Researcher: The target is an Hpt domain protein from Marinomonas: MIDKAYLDSLTELLGKSTVDQIRLEYVQDSTNKLNQLMSAWGNRDFEELQQLSHSLKSASLNMAAKQFAQQCEIIEKSAKKEDETPIQTVIESLSDLHRETLMALSGYFSMLK

The starting nanobody, numbered sequentially, is: EVQLVESGGGLVQPGGSLRLSCAASGFSPDSYYSIHWVRRAPGKGEELVARILDDGDTTYYADSVKGRFTISADISKNTAYLQMNSLRVEDTAVYYCARFEPGDPDDDSSEPTLHWGQGTLVTVSS

In silico complex, binder last:
């Protein structure tokens, strides 16, 4: 779900409080982008879908959320080709995976306190 | 061969402005990354000032600099910038650029990496 070794390195560098603030902003930013992504899918706006999934992937990798980022990559690549079938499959579970990702991040910082 | 080069530091009066640059070279064009500006003032330790992701759009700012500092990136030049306005004496520090690369999620041998610039001194003094 999350790369704890990456988070350990980031917290050693920047401090626990700072990385936790970045996590809280990631929660808000990723939630907003996921909502926009769902809207873009509903409108079949493949250009916006590609841009939103790319941004979500980057933010998630930089928050150690490898599994969520991998699903965003599937959407990004499929949107570039306008290939709806992989997108439909990923979309069905994406909100649940996002919630699980946020819970895993929250758990990481709860254990540090 | 990888390198981050900071520039733009100097002496400025309170209320003045400076623009810091962080030029990257030797990095793979396919890398995922984030750029961080970290400052170290005497007696205060290290503080993350601002952060931008490789999408050029997702940013973070410390509360102490919100509204005064702006981070941006020119991806075609592999350069990140920190525009510092309304500078205060408390902003006096050595400012470092740091690049985090989380690694390629499709490559099991890929490891996260961290690279630092040399630092550039910003002095805000009347």
């Amino acid at each position: 779900m999350i790369d704890k070794a990456y988070l350990d390195s980031l917290t050693e560098l920047l401090g626990k409080s700072t990385v936790d603030q970045i996590r809280l902003e990631y929660v808000q930013d990723s939630t907003n982008k996921l909502n926009q992504l769902m809207s873009a899918w509903g409108n079949r706006d493949f250009e916006e879908l590609q841009q939103l999934s790319h941004s979500l992937k980057s933010a998630s990798l930089n928050m150690a959320a490898k599994q969520f980022a991998q699903q965003c990559e599937i959407i990004e690549k499929s949107a570039k080709k306008e290939d709806e079938t992989p997108i439909q499959t990923v979309i069905e579970s994406l909100s649940d995976l996002h919630r699980e990702t946020l819970m895993a991040l929250s758990g990481y910082f709860s254990m540090l306190k | 061969e990888v390198q981050l080069v900071e520039s733009g530091g100097g002496l400025v009066q309170p209320g003045g402005s400076l623009r810091l640059s962080c030029a990257a070279s030797g990095f793979s064009p396919d890398s995922y990354y984030s750029i961080h500006w970290v400052r170290r003032a005497p007696g205060k330790g290290e503080e993350l000032v601002a952060r931008i992701l490789d999408d050029g759009d997702t940013t973070y700012y410390a509360d102490s600099v919100k509204g005064r500092f702006t981070i941006s990136a020119d991806i075609s030049k592999n350069t990140a910038y920190l525009q510092m306005n309304s500078l205060r004496v408390e902003d006096t520090a050595v400012y470092y650029c740091a690049r985090f690369e989380p690694g390629d999620p499709d490559d099991d041998s890929s490891e996260p990496t961290l690279h630092w610039g040399q630092g550039t001194l910003v002095t805000v003094s009347s």

Modeller: All structures and outcomes here are computed predictions, with no experimental confirmation.

Researcher: D106S changes a CDR3 aspartate lying near the target's like-charged Glu73. Is predicted binding stronger or weaker?

Modeller: Neither; about equal, so the starting design remains the current lead. Serine only grazes Glu73, and any repulsion it relieves seems to matter little.

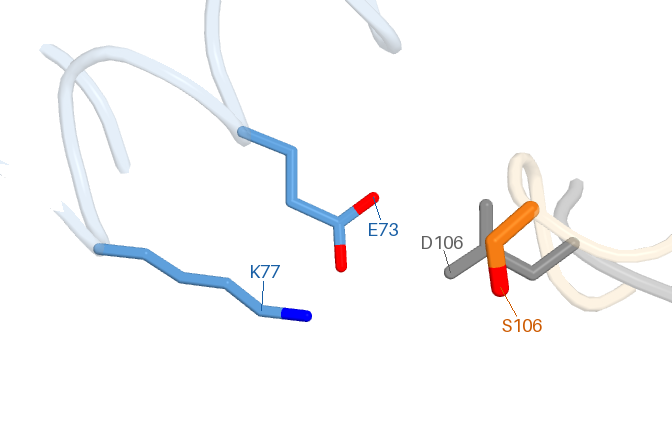
D106S beside target Glu73 and Lys77, with the old side chain gray, the new one orange and target residues blue. In every panel, a dashed line is a polar contact in that particular model; a bond that most other predictions lack is treated as absent in the text.

Researcher: S34A removes a CDR1 hydroxyl that hydrogen-bonds to target Asn62. Is it deleterious to binding?

Modeller: No, it is predicted to help, and this mutant becomes the current lead. Alanine hardly meets Asn62, but binder Arg51 gains a hydrogen bond to that residue's backbone, while binder Leu48 leaves target Ile22. Dropping the hydroxyl may let neighbors settle better around Asn62.

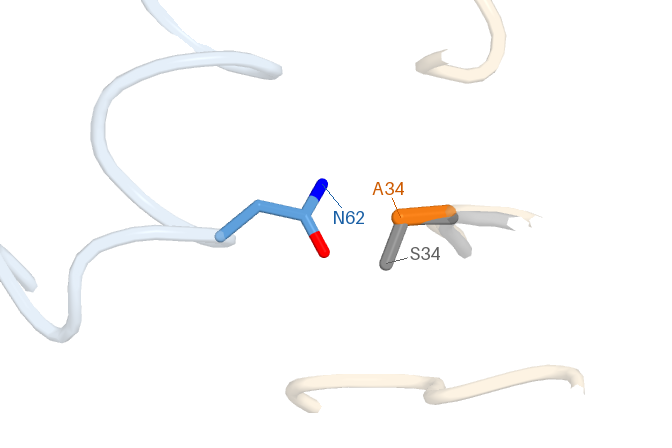
S34A beside target Asn62.

Researcher: P102F replaces a CDR3 proline resting against target Tyr6, Leu61 and Asn62. Would it bind more weakly than the current lead, or more strongly?

Modeller: Probably neither; the predictions are roughly equal, so proline stays. Phenylalanine keeps Leu61 and Asn62 but loses Tyr6. New CDR2 contacts, including a hydrogen bond to target His54, may compensate.

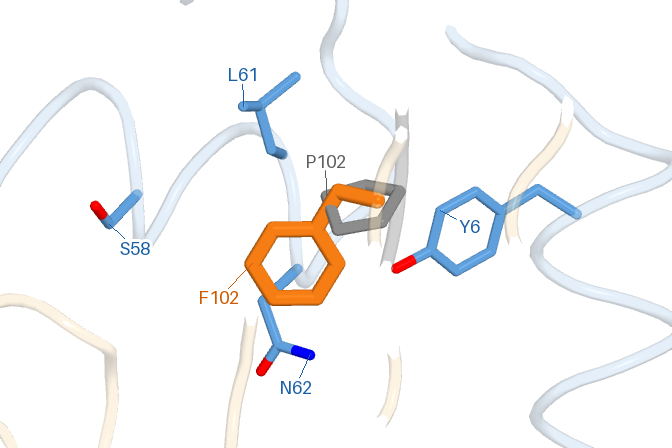
P102F with target Tyr6, Ser58, Leu61 and Asn62.

Researcher: F100D replaces a CDR3 ring lying against target Tyr6, Ser9 and Leu10. Is this mutant a stronger binder?

Modeller: No, it is predicted to be weaker, so phenylalanine stays. Aspartate hydrogen-bonds to Tyr6, which probably cannot repay the lost nonpolar contact with this helix.

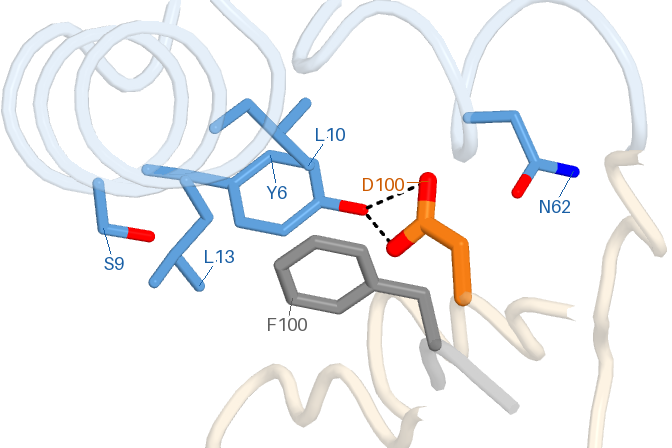
F100D with target Tyr6, Ser9, Leu10 and Leu13.

Researcher: D104G removes a CDR3 side chain that just brushes target Lys66. Stronger or weaker?

Modeller: Stronger, as modelled, and it joins S34A in the current lead. Glycine only skims target Leu61 and Lys66, so contacts don't explain the gain. Its backbone freedom may suit the loop.

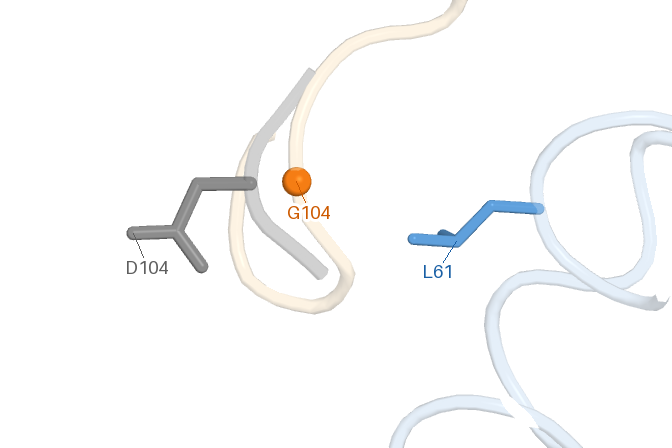
D104G beside target Leu61.

Researcher: S110A alters a CDR3 serine in marginal contact with target Asp3 and Ala5. Does it harm binding?

Modeller: No, it is computed to be neutral and isn't kept. Alanine makes no lasting target contact, suggesting the hydroxyl contributes little.

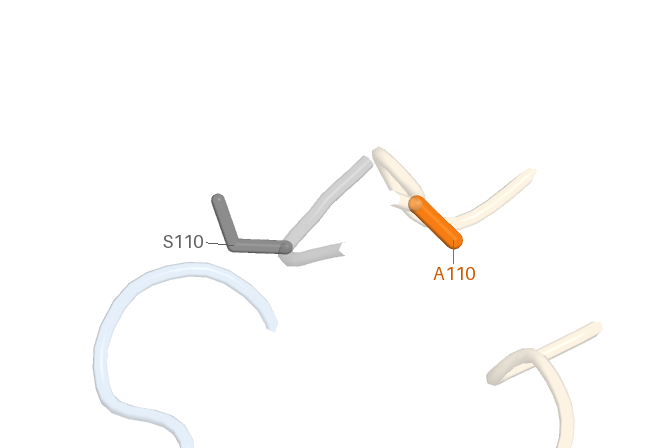
S110A, with the old binder overlaid on the new pose and no target residue near enough to draw.

Researcher: F100D returns, now on the lead carrying D104G, where the ring meets target Tyr6, Leu10 and Leu13. Would binding weaken or strengthen?

Modeller: It is predicted to weaken greatly, so the lead stands. Aspartate again hydrogen-bonds to Tyr6, but a charge probably makes poor cover for those leucines.

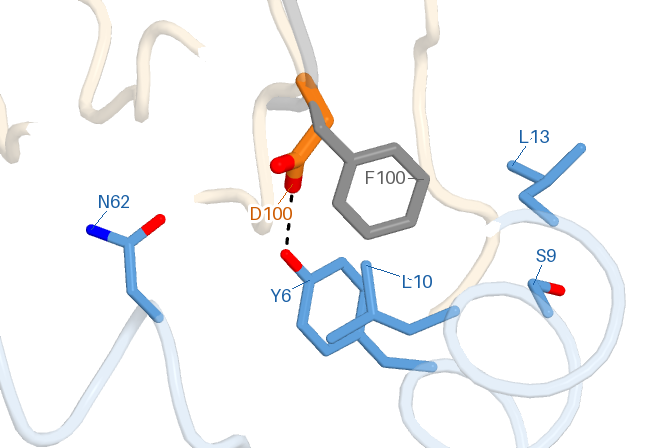
F100D among target Tyr6, Ser9, Leu10 and Leu13.

Researcher: A34S restores serine in CDR1, where alanine scarcely reaches target Asn62. Is this a stronger binder than the current lead?

Modeller: No, weaker by prediction, so alanine stays. The hydrogen bond to Asn62 returns, but it may not repay the cost of stripping water from the hydroxyl.

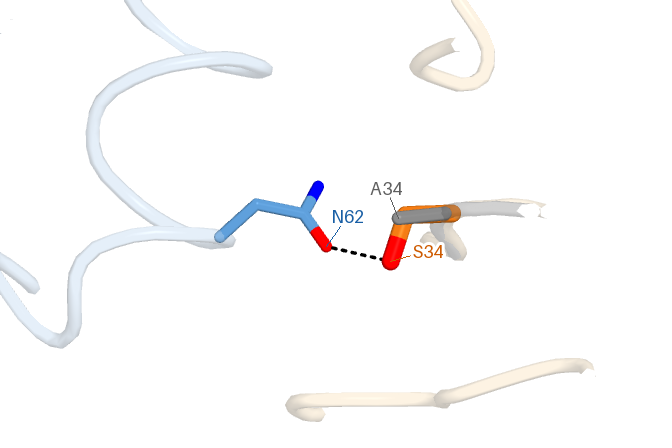
A34S beside target Asn62.

Researcher: L53E replaces a CDR2 leucine nestled against target Ala59 and Asn62. Which describes its binding, stronger or weaker?

Modeller: Much weaker, as computed, and leucine is retained. Glutamate keeps both contacts and hydrogen-bonds to the Ala59 backbone, so the likely penalty is burying a charge.

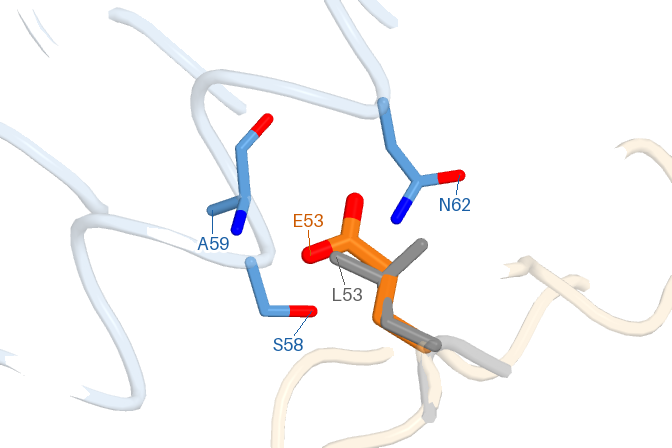
L53E with target Ser58, Ala59 and Asn62.

Researcher: P102Y changes the CDR3 proline touching target Tyr6, Leu61 and Asn62. Is it deleterious?

Modeller: Yes, the prediction is deleterious, so proline stays. Tyrosine keeps those contacts and binder Arg51 gains a hydrogen bond to Asn62, but binder Tyr32 loses its bond to target Lys57. Phenylalanine is tolerated on an earlier lead, so the hydroxyl or the changed loop may matter more than bulk.

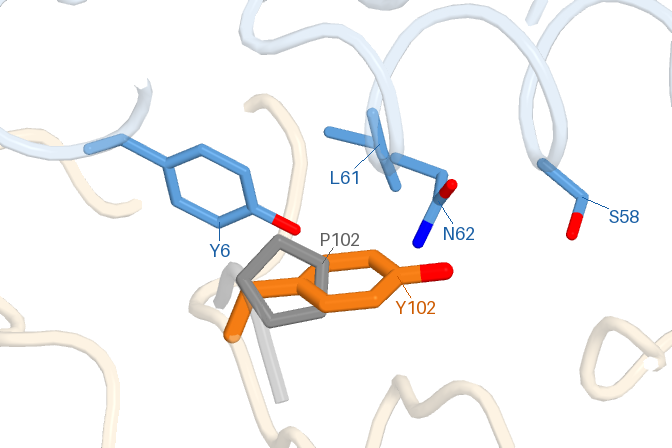
P102Y with target Tyr6, Ser58, Leu61 and Asn62.

Researcher: P105N replaces a CDR3 proline seated against target Leu61, Ala69, Gln70 and Glu73, its backbone hydrogen-bonded to Gln70. Would binding be weaker or stronger?

Modeller: Far weaker is the expectation, and the lead is unchanged. Asparagine hydrogen-bonds to target Lys57 and Glu73, but the packing disappears, as does binder Asp107's backbone bond to target Lys66. Proline probably both fills this site and braces the loop.

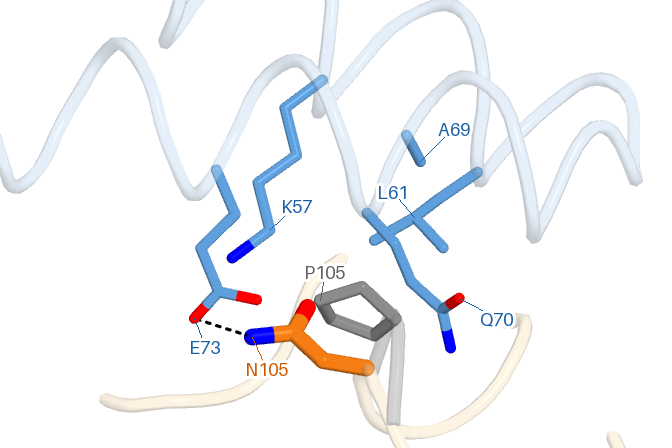
P105N with target Lys57, Leu61, Ala69, Gln70 and Glu73.

Researcher: L114I alters a CDR3 leucine leaning on target Leu13. Does this mutant bind more strongly?

Modeller: Yes, by prediction, and it becomes the current lead. Isoleucine only grazes Leu13, but binder Phe100 reaches target Leu14, and binder Ser110 forms a backbone-to-backbone hydrogen bond with target Tyr6. The altered branching may reseat the loop, outweighing losses such as binder Pro105's bond to target Gln70.

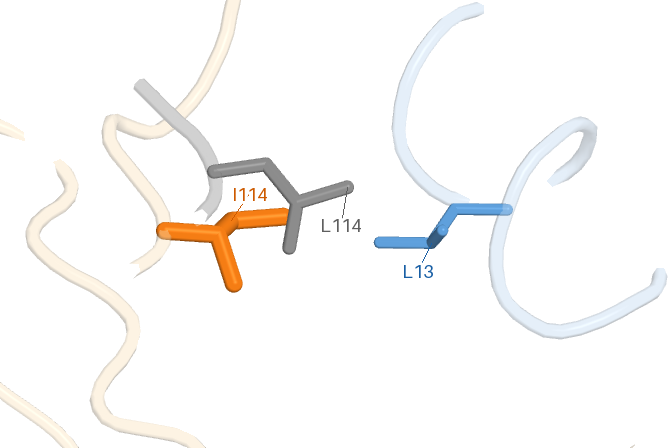
L114I beside target Leu13.

Researcher: Y32P removes a CDR1 tyrosine that hydrogen-bonds to target Lys57 and Glu73 and lies against Lys57 and Leu61. Stronger or weaker?

Modeller: Stronger, as modelled, so the current lead takes it up. Proline keeps only the Leu61 contact, and binder Asp106 no longer sits close to Glu73. A stiffer CDR1 may help, though the contacts don't settle the reason.

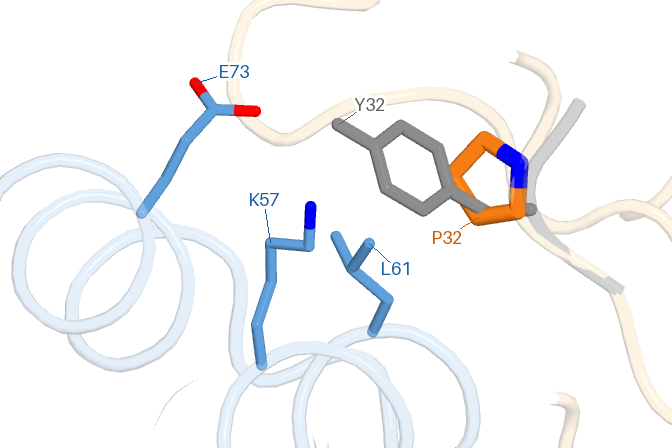
Y32P with target Lys57, Leu61 and Glu73.

Researcher: G103F adds a ring where a CDR3 glycine skims target Leu61. Is that harmful to binding?

Modeller: Yes, it is predicted to be very harmful, so glycine stays. Phenylalanine hardly engages Leu61 either; binder Pro105 leaves target Glu73, while binder Trp116 meets target Leu13. The loop may need glycine's small size or flexibility.

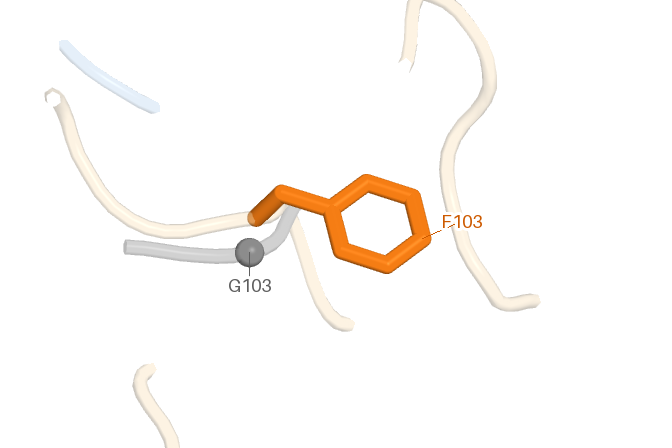
G103F, with no target residue near enough to draw.

Researcher: S110A comes up again, with the serine now touching target Ala5 and bonded backbone to backbone with target Tyr6. Would it bind more weakly or more strongly?

Modeller: Probably neither; predicted binding is similar, and serine stays. Alanine loses Ala5, keeps the Tyr6 bond and adds a backbone hydrogen bond to target Ser9. This position seems to work mainly through its backbone.

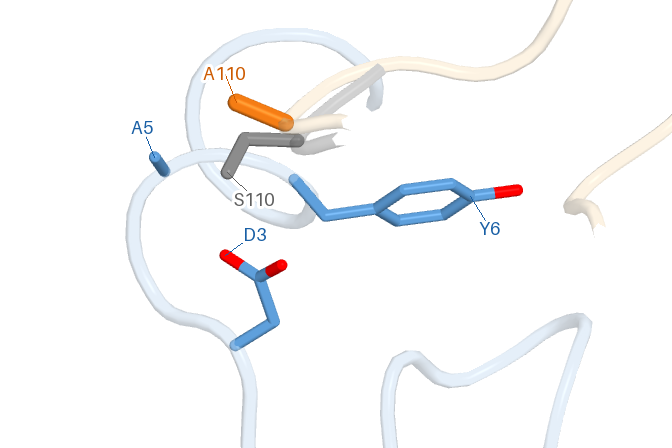
S110A with target Asp3, Ala5 and Tyr6.

Researcher: E111R reverses a CDR3 charge at the fringe of target Tyr6 and Ser9. Is this a stronger binder?

Modeller: No, it is computed as equivalent and isn't carried forward. Arginine remains just as peripheral, which probably explains why the charge matters little.

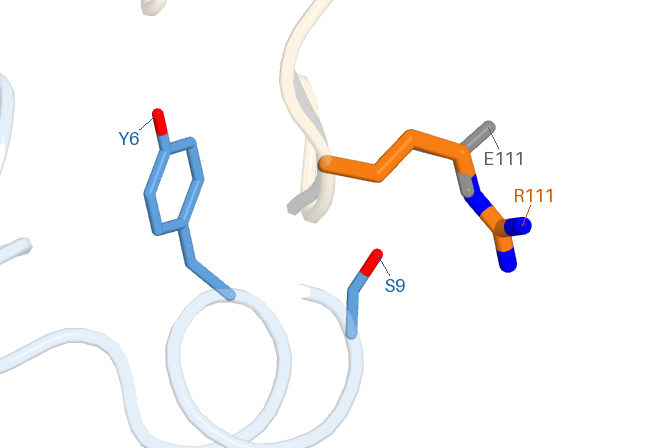
E111R with target Tyr6 and Ser9.

Researcher: D55Y replaces a CDR2 aspartate that forms a salt bridge with target Lys33 and a hydrogen bond with target Ser55. Stronger or weaker?

Modeller: Much weaker, by prediction, so aspartate stays. Tyrosine rests on target His54 instead, and neighboring CDR2 hydrogen bonds to His54 and Ser55 disappear. Binder Asp57 takes over Lys33 and Ser55, apparently without making up for the original network.

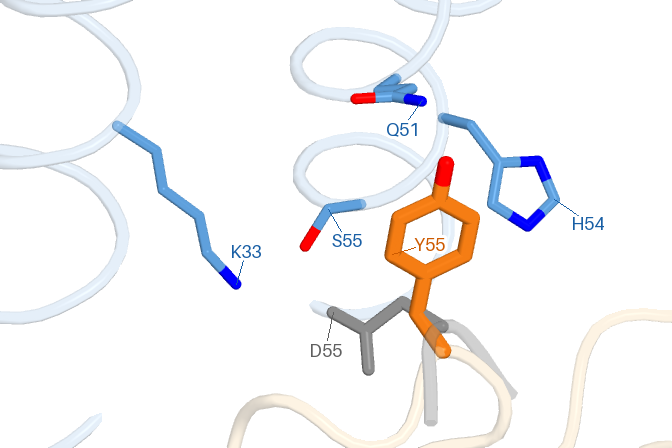
D55Y with target Lys33, Gln51, His54 and Ser55.

Researcher: Which design ranks best overall?

Modeller: The Y32P+S34A+D104G+L114I mutant, which ranks far above the start and has a confidently predicted interface: EVQLVESGGGLVQPGGSLRLSCAASGFSPDSPYAIHWVRRAPGKGEELVARILDDGDTTYYADSVKGRFTISADISKNTAYLQMNSLRVEDTAVYYCARFEPGGPDDDSSEPTIHWGQGTLVTVSS

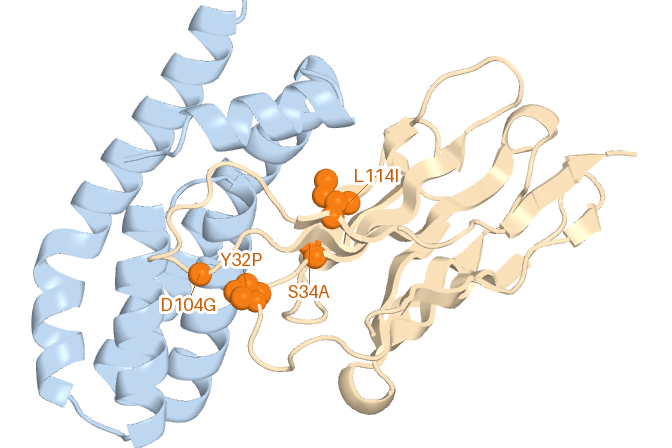
The final complex, with the target pale blue, the binder pale orange and the side chains changed by Y32P+S34A+D104G+L114I as orange spheres.

Researcher: What does this target want from a binder?

Modeller: The predictions favor nonpolar cover for its helices: binder Phe100 over target Leu10, Leu13 and Leu14, binder Leu53 against target Ala59 and Asn62, and binder prolines at 32, 102 and 105 around target Leu61. They also favor a short acidic side chain at binder position 55, facing target Lys33 and Ser55.

Elsewhere in the binder, they prefer small residues, Ala34, Gly103 and Gly104, along with Ile114, perhaps for how these shape the loops. Positions 106, 110 and 111 tolerate the mutations tried.

They disfavor acids at binder positions 53 and 100, phenylalanine at 103, tyrosine at 55 or 102, and asparagine at 105. A new hydrogen bond is a poor guide by itself: mutants gain one at 34, 53, 100 and 105, yet each is predicted to bind more weakly.